# Designing a nanobody against a DUF1330 domain-containing protein

How do you grip a surface that mixes opposite charges with greasy patches? This mostly helical site, on a DUF1330 domain-containing protein from Pseudomonadota, set glutamates and arginines among alanines, a leucine and a tyrosine. A side chain that attracted one residue could easily repel its neighbour.

Target sequence: MPAYMVAEVEFIPGPALDHYRALAGAAIAAHGGTFLVRGQEKTVTEGEHRFRRVIIVAFPSLDAAERWYRSAEYAEALRASGKAMHRTLYLVDGVPP

Starting nanobody: QVQLVESGGGLAKPGGSLRLSCVATGTIDLIRIMGWYRQAPGKDRELVAEIGSNGTANYADSVKGRFTISRDDAKNAVYLQMSDLKSEDTAVYYCNIFVLLRRGGVFENYDYWGQGTRVTVSS

Here is the predicted structure of the unmutated complex.
Amino acid sequence: MPAYMVAEVEFIPGPALDHYRALAGAAIAAHGGTFLVRGQEKTVTEGEHRFRRVIIVAFPSLDAAERWYRSAEYAEALRASGKAMHRTLYLVDGVPP
Amino acid sequence: QVQLVESGGGLAKPGGSLRLSCVATGTIDLIRIMGWYRQAPGKDRELVAEIGSNGTANYADSVKGRFTISRDDAKNAVYLQMSDLKSEDTAVYYCNIFVLLRRGGVFENYDYWGQGTRVTVSS
């Protein structure tokens, strides 16, 4: 029932990142998202990994996460993200609680 | 391929009005933001107005109360109604859209820009 947005990310310090951060949290909250991991650096235990940091956000459902990503509220943050970070971002269904 | 076709520029007197139009053509999955930028001779390009898919508009301070942006999603069009024009509004105006497209099975986000339409405000 819950779903997760997972981003593996390398931040690019600067005004674009500041702008992204000012907007992204509100957009996530507007669609019921809750941060579980807020850009903490991985402890790499096994395998090779491209990006050092991980963001994980829980949403009430996969549909809610998809609406967030396509939402007007996230659009301006998303535009800033291209100059703010390099990332891979995906959505995944969770198991029921 | 996404293309932008701008129209409506030209010559106006101070206090006059012009209406800019921009139509996006091509296959687009979602138009997130539509907007107008301008560039006067010897100056950097600046945002004039932009409007999101929920209708929320943002304006540069210099045009607030004088310009109105609107969008028509059925036509993939964005408009800028320019009123109470001033000589400082003289510039080339560029249409911009920020879109989600599917390419090779993957959704990606892109900005597209028009070629520009000239607005001249002079006595």

Numbering runs sequentially along each chain, without an antibody scheme. All structures and outcomes here were computed predictions, and real binding may differ.

At the start, the nanobody's CDR1 loop lay along target Arg70, Ala75 and Leu78, while its Glu50, Asn96, Phe98 and Asp111 gathered around target Arg79. Each candidate mutated the best nanobody so far, called the parent sequence.

Candidate 1. In p.Arg32Asn + p.Ser53Val, the outgoing arginine had hydrogen-bonded to the backbone of target Tyr69 and rested against Ala75 and Leu78, while the CDR2 serine grazed Ala72. For this variant, we'd expect much weaker binding than the parent's. No reliable pose emerged, so the contacts could not explain why.

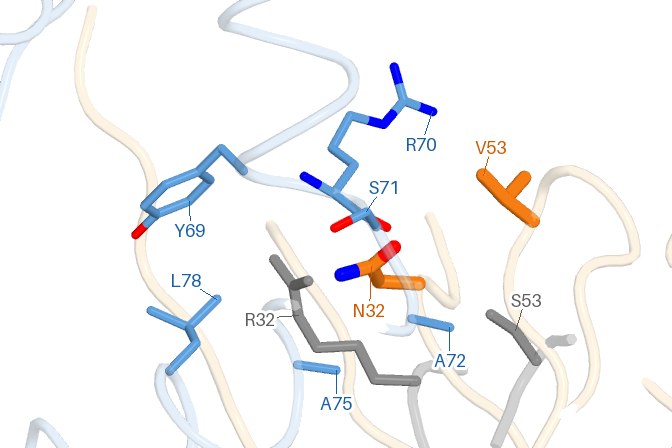
The mutations p.Arg32Asn + p.Ser53Val near target Tyr69, Ala72 and Ala75, with old side chains gray, new ones orange and target residues blue. The close-ups each come from a single predicted structure, whose polar contacts are dashed; the text counts only contacts that most of the models share.

Candidate 2. The mutations p.Ile33Leu + p.Leu100Asn + p.Asn109His spanned CDR1 and CDR3. Ile33 had leaned on target Ala75 and Arg79, Leu100 had brushed Arg70, and Asn109 had hydrogen-bonded to Tyr69 and touched Leu78. The predicted outcome was a greatly destabilized complex. The nanobody could not be placed with confidence, leaving the cause open.

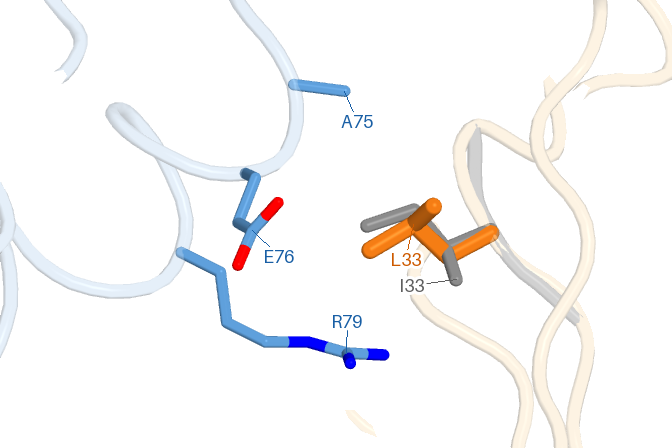
The p.Ile33Leu variant laid onto the parent's pose, beside target Ala75, Glu76 and Arg79.

Candidate 3. With p.Ser53Tyr + p.Phe98Tyr + p.Leu100Asp, the main contact at stake was Phe98's, against target Leu78 and Arg79. Ser53 and Leu100 had only skimmed target Ala72 and Arg70. The takeaway was that modelled binding deteriorated sharply. There was no dependable pose to tell the effects of added bulk and added charge apart.

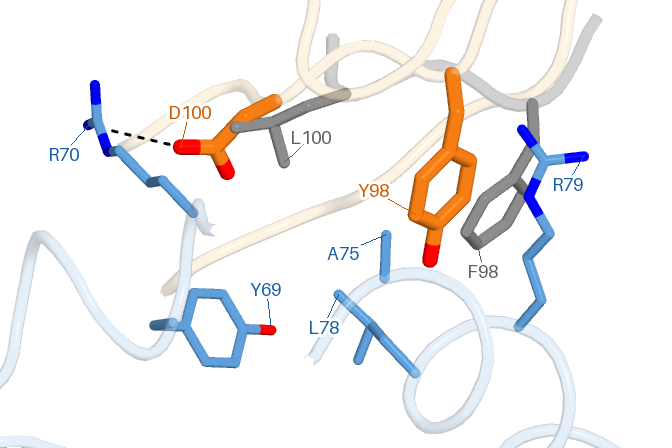
The mutations p.Phe98Tyr + p.Leu100Asp with target Arg70, Leu78 and Arg79.

Candidate 4. Next came p.Arg32Leu + p.Asn58Lys + p.Asn109His. Arg32 and Asn109 had both hydrogen-bonded to target Tyr69 and touched Leu78, while Asn58 in CDR2 hardly reached Glu76. Predicted affinity was greatly improved, and this became the parent sequence. Lys58 formed a salt bridge with target Glu76, Leu32 sat against Ala75, and His109 against Leu78. Binder Leu100 and Phe107 also settled onto target Arg70, with Phe107 reaching Tyr69 too. The new charge pair and packing plausibly outweighed the lost hydrogen bonds, though no mutation could claim the credit alone.

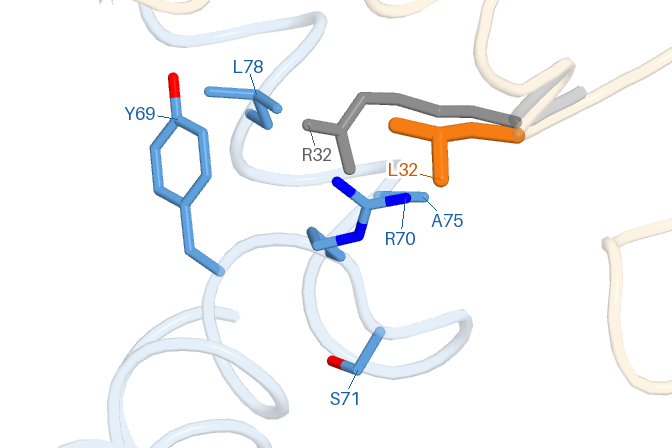
The mutation p.Arg32Leu with target Tyr69, Ala75 and Leu78.

Candidate 5. The set p.Leu32Trp + p.Lys58Tyr + p.Asp111Ala replaced a contact with target Ala75 and the salt bridges to Glu76 and Arg79, respectively. We'd expect this variant to bind far more weakly than its parent. Its placement was uncertain, so the loss of both charges was only a plausible explanation.

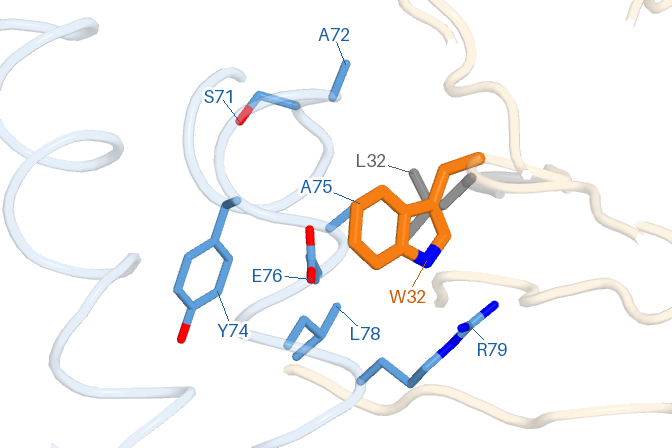
The p.Leu32Trp variant laid onto the parent's pose, near target Ala72, Ala75 and Leu78.

Candidate 6. All of p.Leu100Phe + p.His109Leu + p.Asp111Glu fell in CDR3. Leu100 had touched target Tyr69 and Arg70, His109 had met Leu78, and Asp111 had paired with Arg79. The computed outcome was a much less stable complex. Although the acid at position 111 was preserved, no convincing pose appeared, and the cause remained unclear.

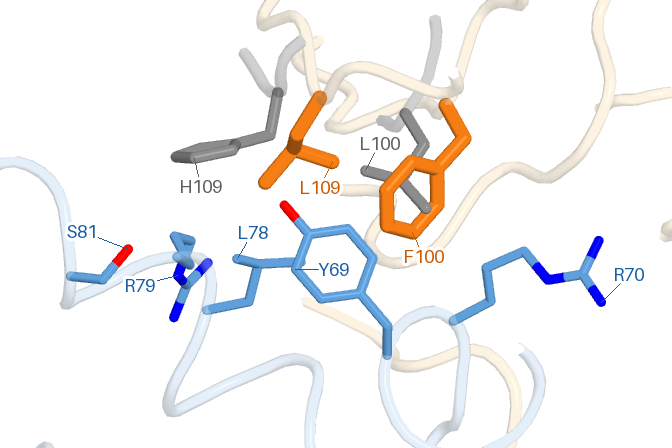
The mutations p.Leu100Phe + p.His109Leu with target Tyr69, Arg70 and Leu78.

Candidate 7. Before p.Ile33Pro + p.Leu100Ile + p.Phe107Leu, Ile33 had spanned target Ala75, Glu76 and Arg79, and both CDR3 residues had rested on Tyr69 and Arg70. The takeaway was a steep decline in predicted binding. Ile100 and Leu107 kept those partners, with Ile100 adding target Leu78, but Pro33 reached only Ala75. Proline's short reach and constrained backbone may have been costly, as may the loss of the aromatic ring at 107.

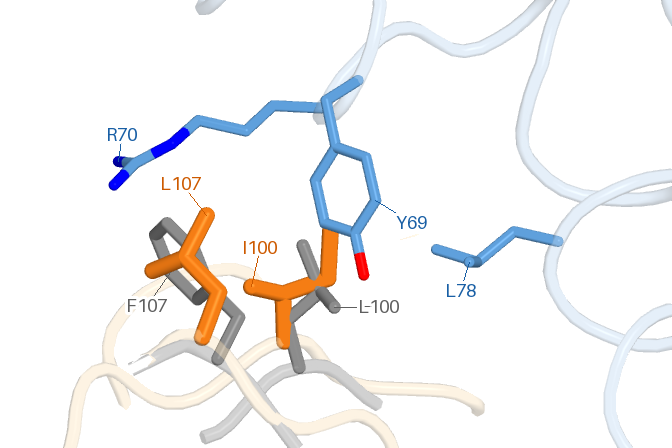
The mutations p.Leu100Ile + p.Phe107Leu with target Tyr69, Arg70 and Leu78.

Candidate 8. The combination p.Leu30Asn + p.Ile33His + p.Ser53Trp altered that same isoleucine, plus two residues in faint contact with target Arg70 and Ala72. Predicted affinity was severely compromised. The larger rings might have crowded the target helix, but there was no trustworthy pose to check this against.

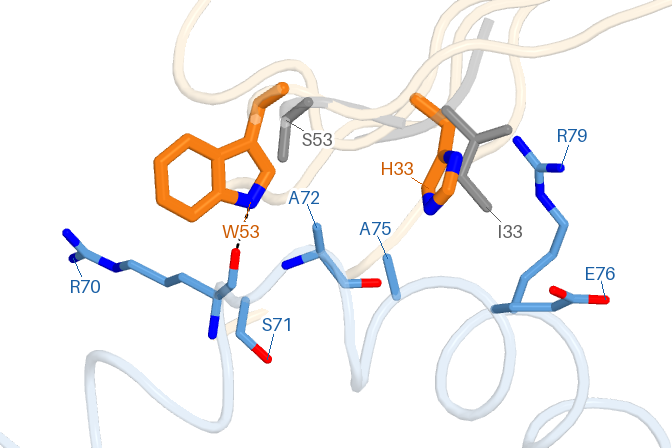
The mutations p.Ile33His + p.Ser53Trp with target Ala72, Ala75 and Arg79.

Candidate 9. Within CDR1, p.Leu30Ile + p.Leu32His replaced one leucine that grazed target Arg70 and another that lay against Ala75. Here we'd expect binding far weaker than the parent's. Both new residues touched target Arg70, His32 kept Ala75, and binder Arg102 gained a salt bridge to target Glu66. However, binder Ile33 came away from target Ala75 and Arg79, which may have cost more than the additions repaid.

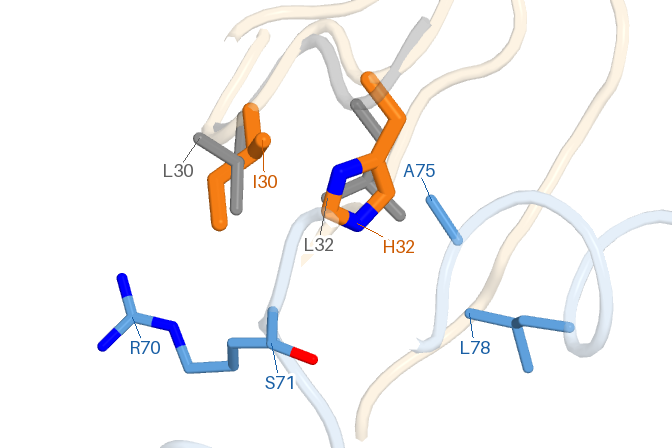
The mutations p.Leu30Ile + p.Leu32His with target Arg70 and Ala75.

Candidate 10. In p.Glu50His + p.Leu100Asp + p.Phe107Met, the CDR2 glutamate had paired with target Arg79 while sitting near the like-charged Glu76. Leu100 and Phe107 had covered target Tyr69 and Arg70. The modelled outcome was a strongly destabilized complex. His50 touched target Glu76, Asp100 formed a salt bridge with Arg70, and Met107 kept the old partners. Easing the repulsion and adding a charge pair apparently could not make up for the lost Arg79 bridge and leucine packing.

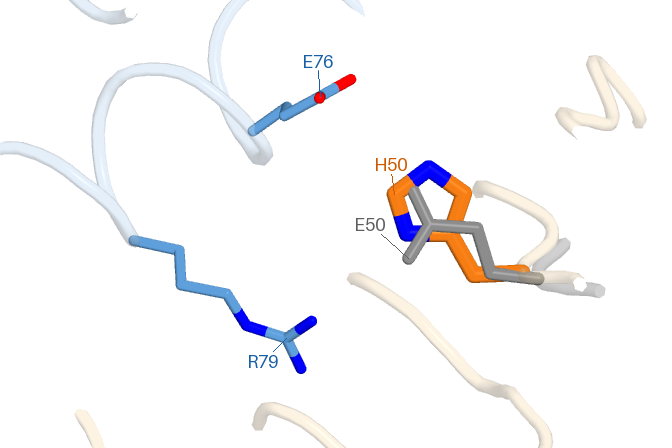
The mutation p.Glu50His with target Glu76 and Arg79.

Candidate 11. The mutations p.Ile33Val + p.Phe98Thr + p.Phe107Asn shrank side chains that had covered target Ala75, Glu76 and Arg79 (Ile33), Leu78 and Arg79 (Phe98), and Tyr69 and Arg70 (Phe107). The takeaway was that computed binding deteriorated badly. Val33 held only target Ala75, Thr98 hydrogen-bonded to Arg79, and Asn107 found no lasting partner. The nanobody shifted, its Ser53 and Asn54 forming hydrogen bonds to the target backbone at Arg70 and Arg67. These were probably a poor exchange for the hydrophobic surface removed.

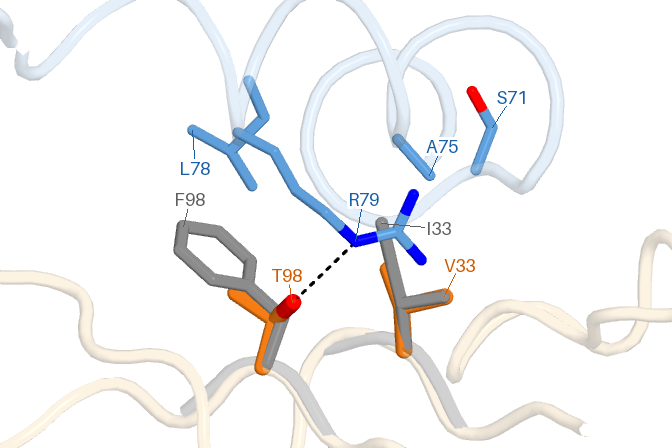
The mutations p.Ile33Val + p.Phe98Thr near target Ala75, Leu78 and Arg79, with the parent laid onto the variant's pose.

Candidate 12. Before p.Gly52Thr + p.Lys58Asn + p.His109Thr, Gly52 in CDR2 had no consistent partner, Lys58 paired with target Glu76, and His109 touched Leu78. Predicted affinity was compromised. Thr109 kept target Leu78, but Thr52 only brushed Ala72 and Asn58 scarcely reached Glu76. The missing salt bridge seemed the likeliest cause, though it was not tested alone.

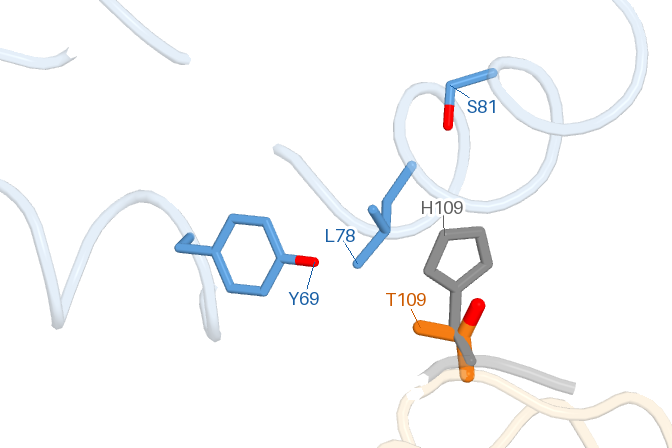
The mutation p.His109Thr with target Tyr69, Leu78 and Ser81.

Candidate 13. The pair p.Lys58Ile + p.Phe98Thr replaced the lysine paired with target Glu76 and the ring lying over Leu78 and Arg79. We'd expect this variant to bind much more weakly than the parent. No pose was well supported, but giving up a salt bridge and aromatic packing together could account for the drop.

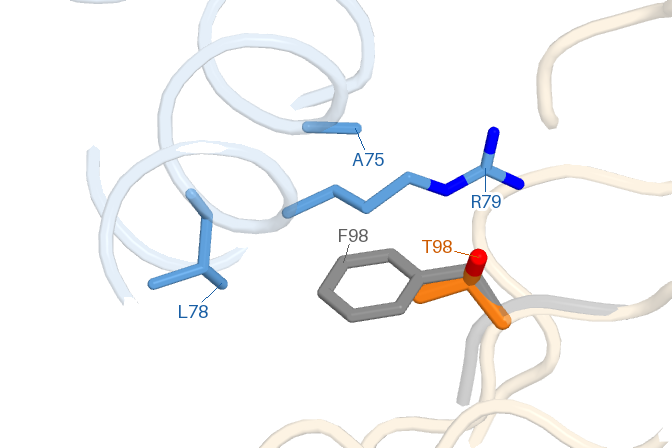
The p.Phe98Thr variant laid onto the parent's pose, beside target Ala75, Leu78 and Arg79.

Candidate 14. With p.Leu30Lys + p.Phe107Tyr, the outgoing leucine had just reached target Arg70, and the phenylalanine had lain against Tyr69 and Arg70. The predicted outcome was a more stable complex, and this became the parent sequence. Tyr107 kept the ring's contacts and added hydrogen bonds to target Glu66 and Arg70. Lys30 lay along target Arg70 and hydrogen-bonded to its backbone. Binder Asp29 and Arg102 also gained salt bridges, to target Arg70 and Glu66 respectively. Together, the mutations probably helped by building a polar network without sacrificing packing.

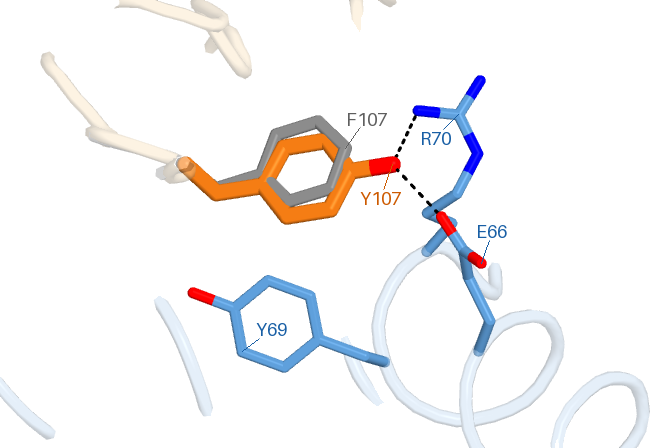
The mutation p.Phe107Tyr with target Glu66, Tyr69 and Arg70.

Candidate 15. In p.Asp29Leu + p.Glu50Arg + p.Leu100Phe, the two acids had paired with target Arg70 and Arg79 respectively, and Leu100 had touched Arg70. The takeaway was a large fall in modelled binding. Phe100 spread across target Tyr69, Arg70 and Leu78, but Leu29 made no persistent contact. Arg50 paired with target Glu76, while binder Lys58 and Arg102 lost their salt bridges. Reversing the charge at 50 seemingly just took over Lys58's partner and abandoned target Arg79.

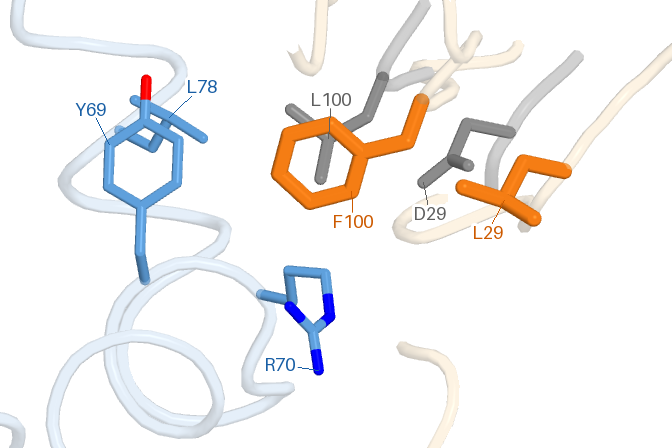
The mutations p.Asp29Leu + p.Leu100Phe with target Tyr69, Arg70 and Leu78.

Candidate 16. The CDR3 set p.Asn96Gln + p.Leu100Ile + p.Tyr107Leu involved a hydrogen bond to target Arg79, packing against Arg70, and the tyrosine's contacts with Glu66, Tyr69 and Arg70. Predicted affinity was compromised. Gln96 kept its hydrogen bond and Ile100 added target Tyr69 and Leu78, but Leu107 touched only Tyr69. Binder Arg102 and Asp111 lost their salt bridges to target Glu66 and Arg79, suggesting that extra packing could not replace the polar network.

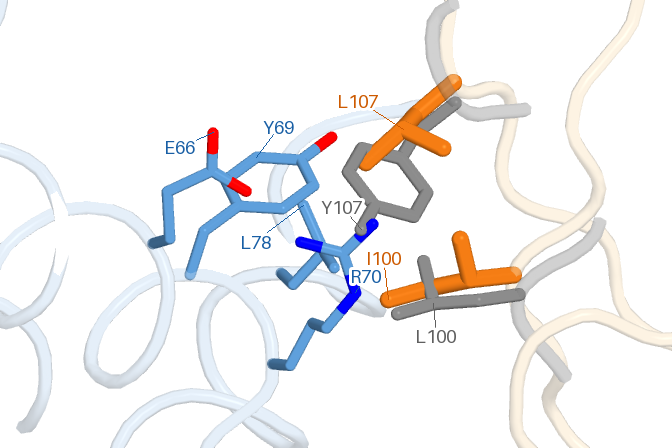
The mutations p.Leu100Ile + p.Tyr107Leu with target Glu66, Tyr69, Arg70 and Leu78.

The best design overall was candidate 14, carrying p.Leu30Lys + p.Arg32Leu + p.Asn58Lys + p.Phe107Tyr + p.Asn109His. Its interface was modelled with confidence, and it was predicted to bind far better than the starting nanobody.

Final sequence: QVQLVESGGGLAKPGGSLRLSCVATGTIDKILIMGWYRQAPGKDRELVAEIGSNGTAKYADSVKGRFTISRDDAKNAVYLQMSDLKSEDTAVYYCNIFVLLRRGGVYEHYDYWGQGTRVTVSS

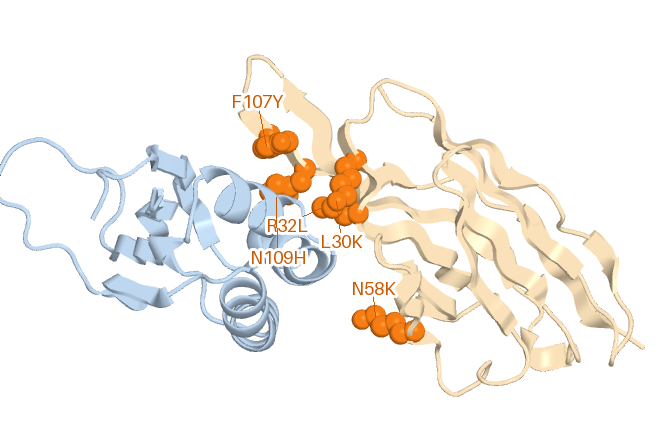
The whole final complex, with the target pale blue, the nanobody pale orange and the side chains that differ from the start as orange spheres.

What did this target want from a binder? The predictions favored a partner for each charge at the site: binder Glu50 and Asp111 for target Arg79, Lys58 for target Glu76, Asp29 for target Arg70, and Arg102 for target Glu66. Between these, they favored the binder's aliphatic Leu32 and Ile33 over target Ala75, and its aromatic Phe98 over target Leu78 and Arg79. Around target Arg70, the preferred binder combined Leu100 with Lys30 and Tyr107, two side chains able to pack and hydrogen-bond at once.

The predictions disfavored candidates that replaced binder Ile33, Phe98 or Leu100, or that surrendered an existing salt bridge, even to relieve a nearby repulsion. Because mutations always came in groups, these preferences are firmer for the combinations than for any single position.